# Shaping a nanobody against the toxin RelG

A phenylalanine sits on a helix of the bacterial toxin RelG, its aromatic ring available to a binding partner. Around it, the site takes in charged and polar helix residues and the edge of a nearby strand. Here a nanobody is edited against this site, and each round is compared with the best design so far, the current lead. All structures and binding outcomes come from computational prediction, and none has been measured.

Target sequence: MSCYSVEIASEAAKKIKKFDRETQHLIFSYINRNLRNCPDPRASGKALTGPLRGLWRYRIGDYRLLAEIRDGEMLIIAVDVGHRSQVYSRRK

Starting nanobody: QVQLQESGGGLVQPGGSLRLSCAASGSISSIFAMGWYRQAPGKQREQVATIYIGGILVYADSVKGRFTISRDNAKNTVYLQMNSLKPEDTAVYYCNADTYRRGRPAQESWGQGTQVTVSS

A model of the two together, with the target as the first chain:
Amino acid sequence: MSCYSVEIASEAAKKIKKFDRETQHLIFSYINRNLRNCPDPRASGKALTGPLRGLWRYRIGDYRLLAEIRDGEMLIIAVDVGHRSQVYSRRK
Amino acid sequence: QVQLQESGGGLVQPGGSLRLSCAASGSISSIFAMGWYRQAPGKQREQVATIYIGGILVYADSVKGRFTISRDNAKNTVYLQMNSLKPEDTAVYYCNADTYRRGRPAQESWGQGTQVTVSS
Repeated sequence: MSCYSVEIASEAAKKIKKFDRETQHLIFSYINRNLRNCPDPRASGKALTGPLRGLWRYRIGDYRLLAEIRDGEMLIIAVDVGHRSQVYSRRK
Repeated sequence: QVQLQESGGGLVQPGGSLRLSCAASGSISSIFAMGWYRQAPGKQREQVATIYIGGILVYADSVKGRFTISRDNAKNTVYLQMNSLKPEDTAVYYCNADTYRRGRPAQESWGQGTQVTVSS
């Protein structure tokens, strides 16, 4: 019954603020329902491999959210977010 | 519309602490995010800390670990606890609220700002 805290990394937050408000609301509603208020935040995600090993990917409509999960702190950090065609770019 | 009333700024020595408050009134049911921005002379306004619906948090890298944002839903008030203050934290701090209603243009509200000065 532990709930994770969720923080958004500053660079991901800057990207989110550029989306229209409906998209922002969609992203935050997803995080609240599926990461904070879920017994297993990994259940709706997929562990990434290769250069992005250690991160988890979530599908939010046409958007993708990349997150780091720190179980010792019960903390999830959203490190990147973007349209599915852009979120796996070389920059992190 | 949403009206924002800030308080709690002032002068403090390096290493000290301050707590800012921002009370929201008016059309508060549509508030999507509340938080704090700051602007130092000659610099662009930057996000300091924001609390979104559901309690999801954003902090600027420069304040993480030293500042804590929190919300009292009963009072519609957001607090910024600022610890281990440094001279570079000197700025005017602005409360900000962002609203969301489906099918409506986004609206932002800003407080008038409160000065925080960290100096010996």

Residues are numbered sequentially along each chain, without an antibody numbering scheme. Edits always refer to the nanobody, whose binding loops are CDR1, CDR2 and CDR3.

At the start, Phe32 in CDR1 and Tyr52 and Ile56 in CDR2 gather around RelG's Phe28. The backbone of the nanobody's Leu57 pairs with the target's strand at Val6 and Ile8, while Asp98 in CDR3 forms a salt bridge with RelG's Arg21.

1. The first round combines G55N in CDR2 with D98Y in CDR3, and the predicted effect is strongly negative. Tyr98 still lies against RelG's Arg21 but has no charge to sustain the salt bridge. Gly55 only grazed the target's Val6, and Asn55 finds no steady partner. The nanobody shifts, losing Leu57's strand pairing and Phe32's contact with RelG's Phe28. A few new contacts evidently fail to compensate, and either edit could be responsible.

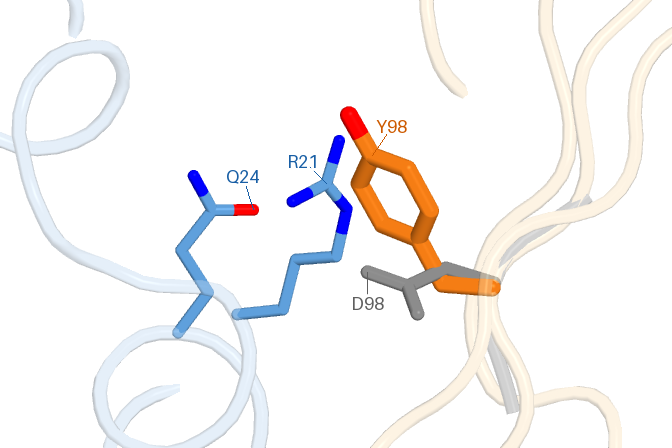
D98Y beside RelG's Arg21 and Gln24, with the old side chain gray, the new one orange and target residues blue. Only one of the repeated predictions is pictured each time, with dashes for its possible hydrogen bonds; the description keeps to bonds found in a majority of the models.

2. With G54D and L57I, both in CDR2, the modelled interaction gets much weaker. In the lead, Gly54 hydrogen-bonds through its backbone to RelG's Arg36, and Leu57 pairs with the target's strand. An added charge or a branch close to the backbone might disturb this arrangement, but the variant has no reliable placement from which to judge.

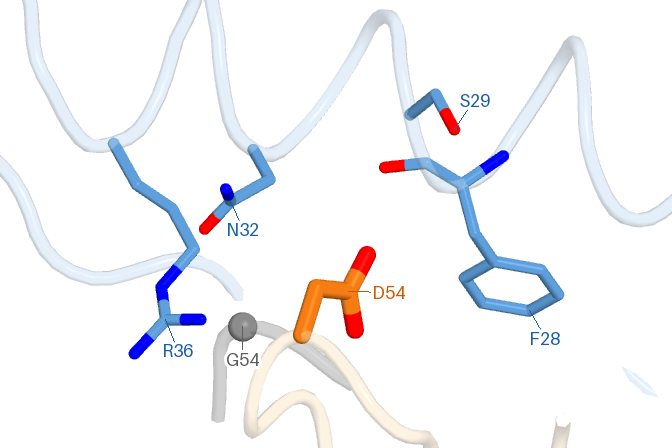
G54D with the target's Phe28, Ser29, Asn32 and Arg36.

3. F32L, Y52F and G54S together give far lower predicted affinity. The edits remove the ring that meets RelG's Gln24, His25 and Phe28, take the hydroxyl from another neighbour of that phenylalanine, and add a side chain at position 54. Each looks modest, yet the combination leaves the binding geometry uncertain.

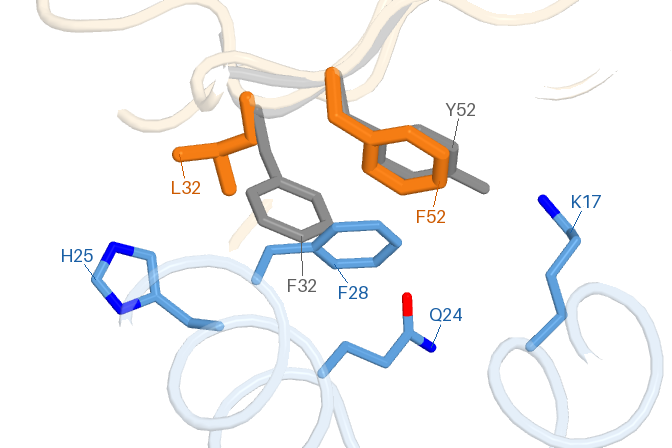
Y52F and F32L near RelG's Lys17, Gln24, His25 and Phe28.

4. G54Q alone leaves predicted affinity essentially unchanged. Gln54 keeps the backbone hydrogen bond to RelG's Arg36 and also touches the target's Asn32. There is evidently room for a side chain here, but the extra contact brings no clear benefit, and the starting design remains the lead.

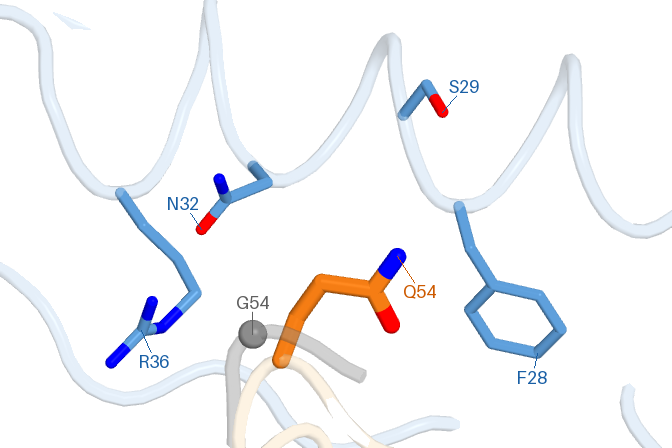
G54Q among the target's Phe28, Ser29, Asn32 and Arg36.

5. Next come Y52S, L57Q and Y59W, all in CDR2, with a sharply negative predicted effect. Serine removes a ring from beside RelG's Phe28, glutamine replaces the strand-pairing leucine, and tryptophan enlarges the ring resting on the target's Glu7. No dependable complex emerges, so their contributions cannot be separated.

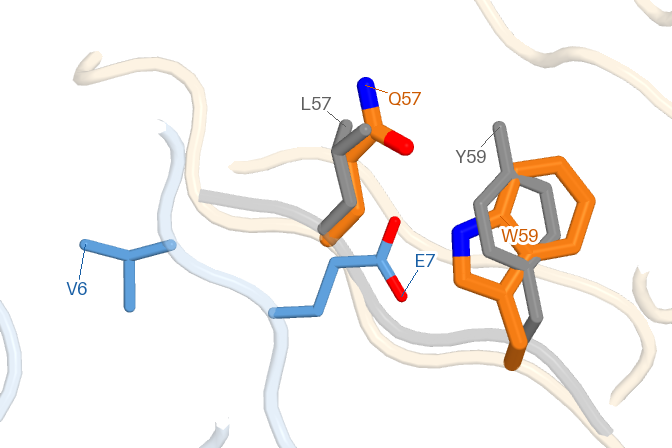
L57Q and Y59W alongside RelG's Val6 and Glu7.

6. The edits I56M, L57I and Y100M weaken the modelled interaction greatly. The lead's Ile56 nestles among RelG's Val6, Ile8, Phe28, Ile31 and Asn32, while its Tyr100 covers the target's Arg21, Glu22 and His25. Flexible methionines may fit these surfaces less well, although the variant's position is too uncertain to show it.

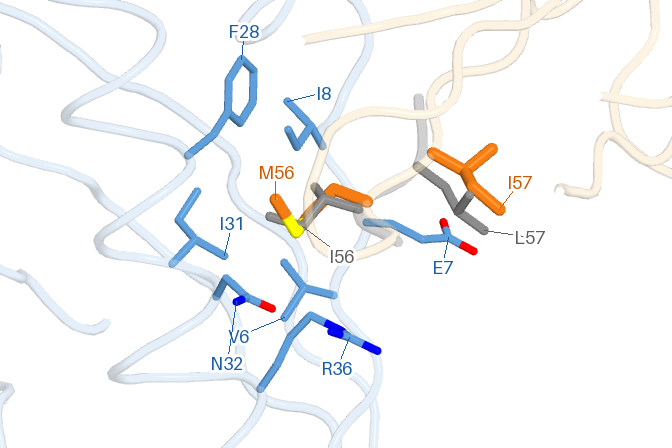
I56M and L57I with the target's Val6, Glu7, Ile8, Phe28, Ile31, Asn32 and Arg36.

7. When Y52M is paired with D98Y, predicted affinity is much lower. The nanobody gives up both an aromatic partner for RelG's Phe28 and the charge facing its Arg21, and no longer settles convincingly on the target. D98Y also appears in round 1, which casts suspicion on it without isolating it.

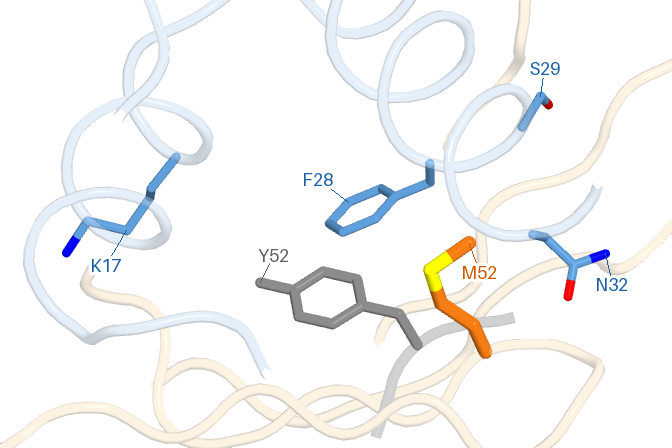
Y52M near RelG's Lys17, Phe28, Ser29 and Asn32.

8. T99M and A106N, both in CDR3, make the modelled interaction stronger. Thr99 only brushed RelG's Arg21, whereas Met99 hydrogen-bonds to it through the backbone. Asn106 keeps the alanine's contact with that arginine and adds a hydrogen bond. Arginine is a generous hydrogen-bond donor, so supplying acceptors plausibly helps. Elsewhere, the backbone of Ile53 gains a bond to the target's Asn32, while Val58 loses touch with the target's Ile8. Both edits enter the new lead.

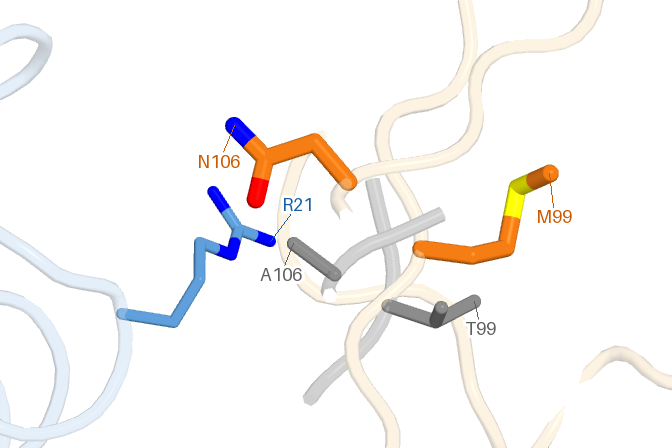
A106N and T99M around the target's Arg21.

9. This round applies V58Q, Y100D and N106A, and predicted affinity is higher. Asp100 trades the tyrosine's contacts with RelG's Glu22 for a salt bridge to its Arg21 and a hydrogen bond to its His25, a natural role for a carboxylate. Gln58 reaches the target's Ile8 as well as Ala13, and Tyr59 gains a backbone bond to the target's Ser10. The hydrogen bonds from positions 99 and 106 to RelG's Arg21 disappear, as does a salt bridge from Arg102 to the target's Glu22. The gains seem to outweigh these losses, and the whole set is carried forward, restoring the original Ala106.

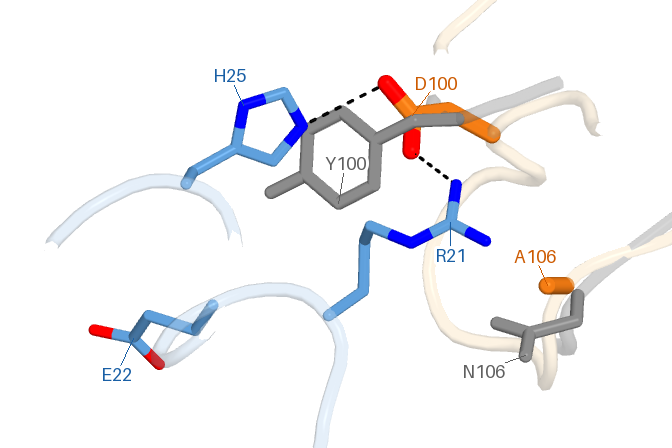
Y100D and N106A with RelG's Arg21, Glu22 and His25.

10. For F32I in CDR1, the predicted effect is negative. In the current lead, Phe32 spans RelG's Arg21, Gln24, His25 and Phe28. Isoleucine only skims the first three and misses the phenylalanine. Asp100 also loses its salt bridge, and Asp61 its bond to the target's Ser10. This single edit suggests that the broad ring covers the helix in a way a shorter, branched side chain cannot.

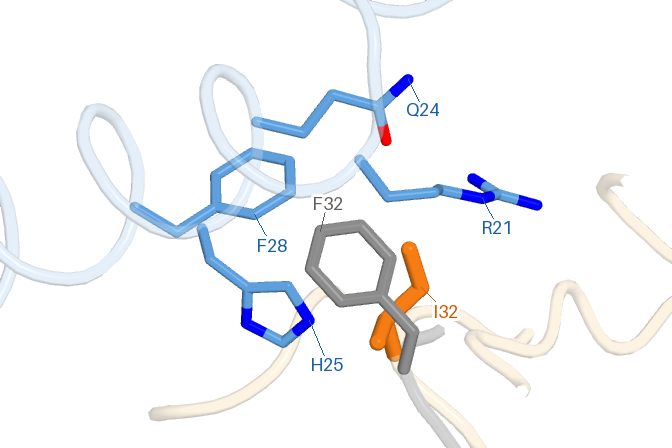
F32I facing the target's Arg21, Gln24, His25 and Phe28.

11. G54A lowers predicted affinity. Alanine retains the backbone bond to RelG's Arg36 and touches its Asn32, but the nanobody's Ile53 and Ile56 both lose their contacts with that asparagine. Bulk alone is an unlikely cause, since the larger glutamine is tolerated in round 4, albeit in an earlier lead. The contacts do not fully explain the difference.

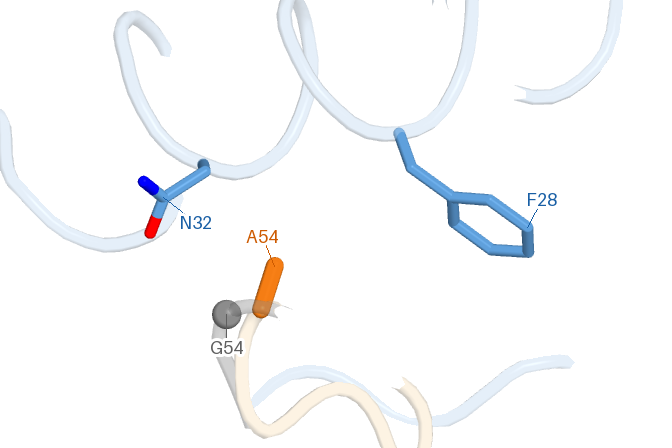
G54A beside RelG's Phe28 and Asn32.

12. G54L together with I56V leaves the modelled interaction far weaker. The nanobody moves, placing Leu54 on RelG's Val6 and Ile8, where Ile56 used to sit, and Val56 against the target's Lys17 and Phe28. Framework residues Asp61 and Lys64 lose their links to the target's Ser10 and Glu7. One reading is that the new leucine competes with the shortened residue 56 for the same hydrophobic patch.

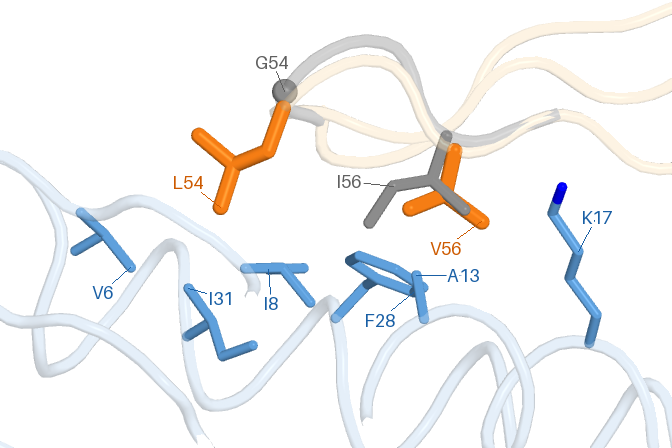
I56V and G54L with the target's Val6, Ile8, Ala13, Lys17, Phe28 and Ile31.

13. The single edit L57P has a positive predicted effect. Proline has no backbone NH, and the hydrogen bond to RelG's Val6 goes, but the one to its Ile8 survives and the ring rests against its Glu7. Next door, Gln58 gains a hydrogen bond to the target's Ser10, and Ile56 exchanges contact with the target's Asn32 for Arg36. Proline may hold CDR2 in a shape that suits the strand edge, repaying the lost bond. This variant becomes the current lead.

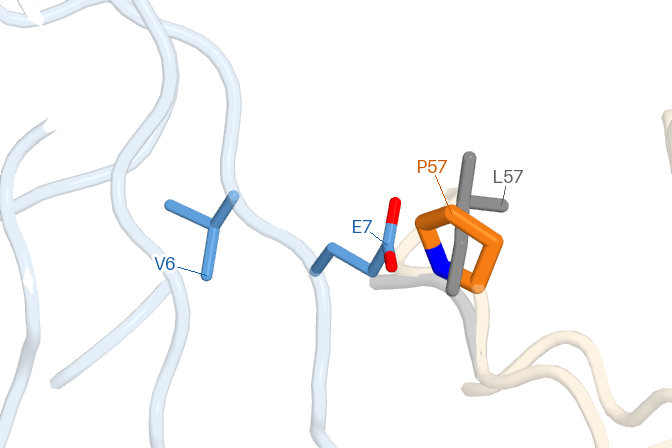
L57P next to RelG's Val6 and Glu7.

14. Predicted affinity falls steeply with I56H. The isoleucine fits among RelG's Val6, Ile8, Phe28 and Ile31, a hydrophobic cluster likely to suit a flat, polar imidazole poorly. This edit alone is enough to leave the nanobody without a credible binding position.

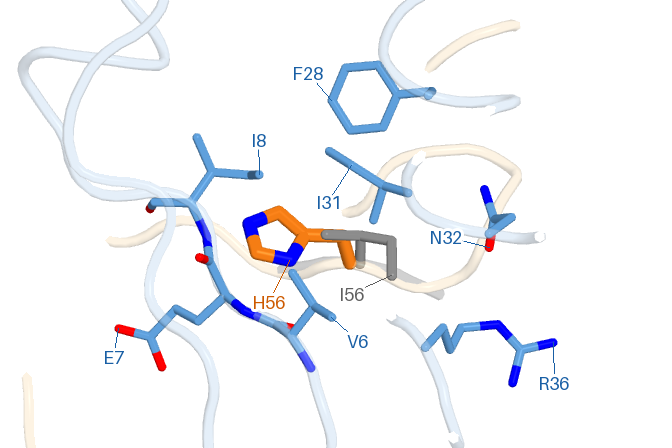
I56H amid the target's Val6, Glu7, Ile8, Phe28, Ile31, Asn32 and Arg36.

15. Y52M, I53Y and M99W are tried together, and the modelled interaction gets weaker. Met52 keeps contact with RelG's Phe28 and adds its Ile8. Tyr53 preserves the isoleucine's contacts and extends to the target's His25, while Trp99, like the methionine, hardly meets the target's Arg21. The contacts do not account for the decline, and touching more residues need not mean fitting better.

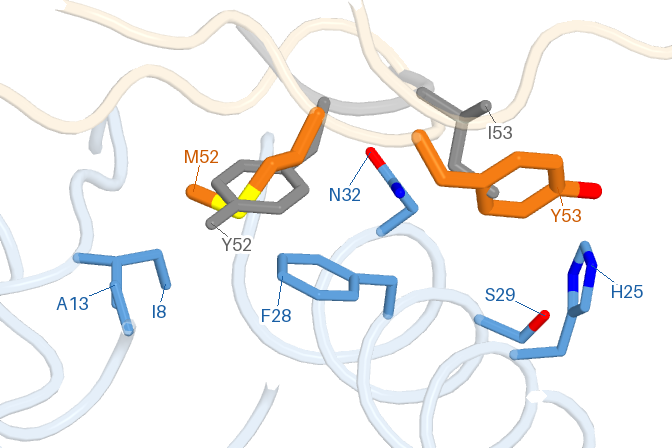
I53Y and Y52M with RelG's Ile8, Ala13, His25, Phe28, Ser29 and Asn32.

16. The predicted effect of F32D, A106T and E108D is heavily negative. Asp32 puts a small, charged group where a ring covered the target's helix, and Asp108 shortens the side chain that formed a salt bridge with RelG's Lys17. The replaced Ala106 had little contact to lose. Round 10 makes the missing ring a reasonable suspect, but no trustworthy complex is available to check.

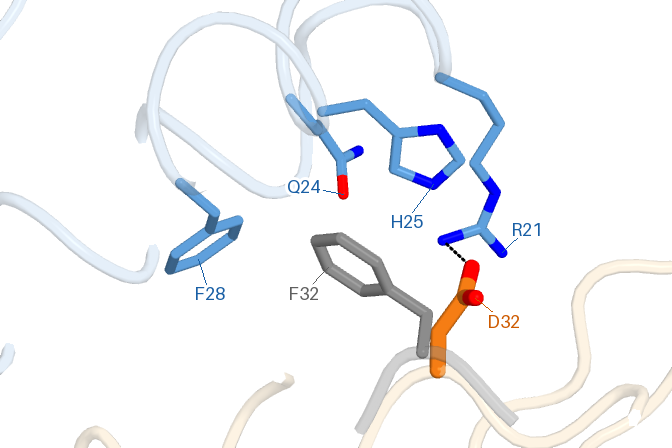
F32D opposite the target's Arg21, Gln24, His25 and Phe28.

17. Y52K with I56D yields much lower predicted affinity, and the nanobody's placement becomes uncertain. Both edits put charges where uncharged side chains met RelG's Phe28. Burying a charge against such a surface costs its interactions with water, which offers a likely explanation.

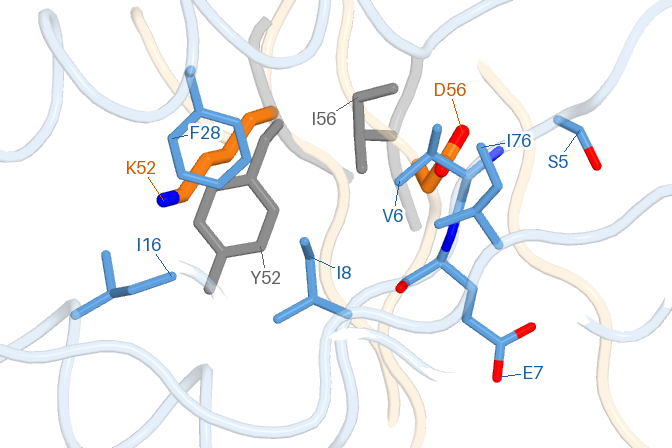
I56D and Y52K with RelG's Ser5, Val6, Glu7, Ile8, Ile16, Phe28 and Ile76.

18. With P57L, D98E and M99T, the modelled interaction is far weaker. Leu57 recovers the backbone bond to RelG's Val6, but Gln58 loses its hold on the target's Ile8 and its bond to Ser10. Glu98 maintains the salt bridge to RelG's Arg21, and Thr99 stays at the margin. Undoing round 13 probably contributes, though the CDR3 edits may share the cost.

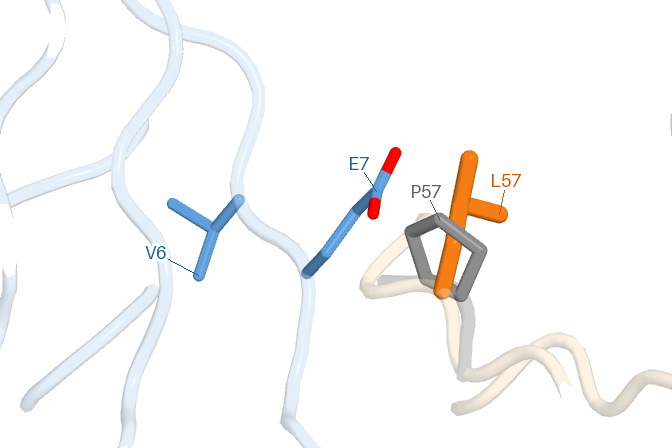
P57L beside the target's Val6 and Glu7.

The best design overall is the lead from round 13, which carries L57P, V58Q, T99M and Y100D. Its predicted affinity is far higher than that of the starting nanobody, and its interface is modelled with confidence.

Final nanobody: QVQLQESGGGLVQPGGSLRLSCAASGSISSIFAMGWYRQAPGKQREQVATIYIGGIPQYADSVKGRFTISRDNAKNTVYLQMNSLKPEDTAVYYCNADMDRRGRPAQESWGQGTQVTVSS

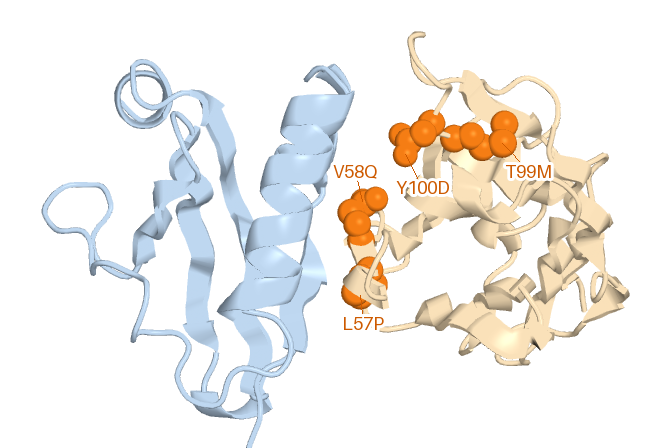
The final complex, with RelG pale blue, the nanobody pale orange and side chains that differ from the start as orange spheres.

## What the predictions favor

Around RelG's Phe28, the predictions favor a hydrophobic and aromatic cover made of the nanobody's Phe32, Tyr52, Ile53 and Ile56. Single edits support the ring at position 32 and the aliphatic side chain at position 56. The case for Tyr52 rests on combined edits only. Glycine is a sound choice at position 54, where no replacement improves the prediction.

Along the target's strand, the preference is for Pro57, which keeps the backbone pairing with RelG's Ile8, followed by a polar Gln58 that reaches its Ser10. The nanobody's Tyr59, Asp61 and Lys64 complete this edge at the target's Glu7 and Ser10.

The target's basic residues are met by acids: Asp98 and Asp100 at RelG's Arg21, and Glu108 at its Lys17, which also bonds to the nanobody's Tyr37. None of these acids is tested alone, so their individual worth is inferred.

The predictions argue against polar or charged groups in the hydrophobic patch, against giving up the ring of Phe32, and against edits that displace CDR2 from the target's strand.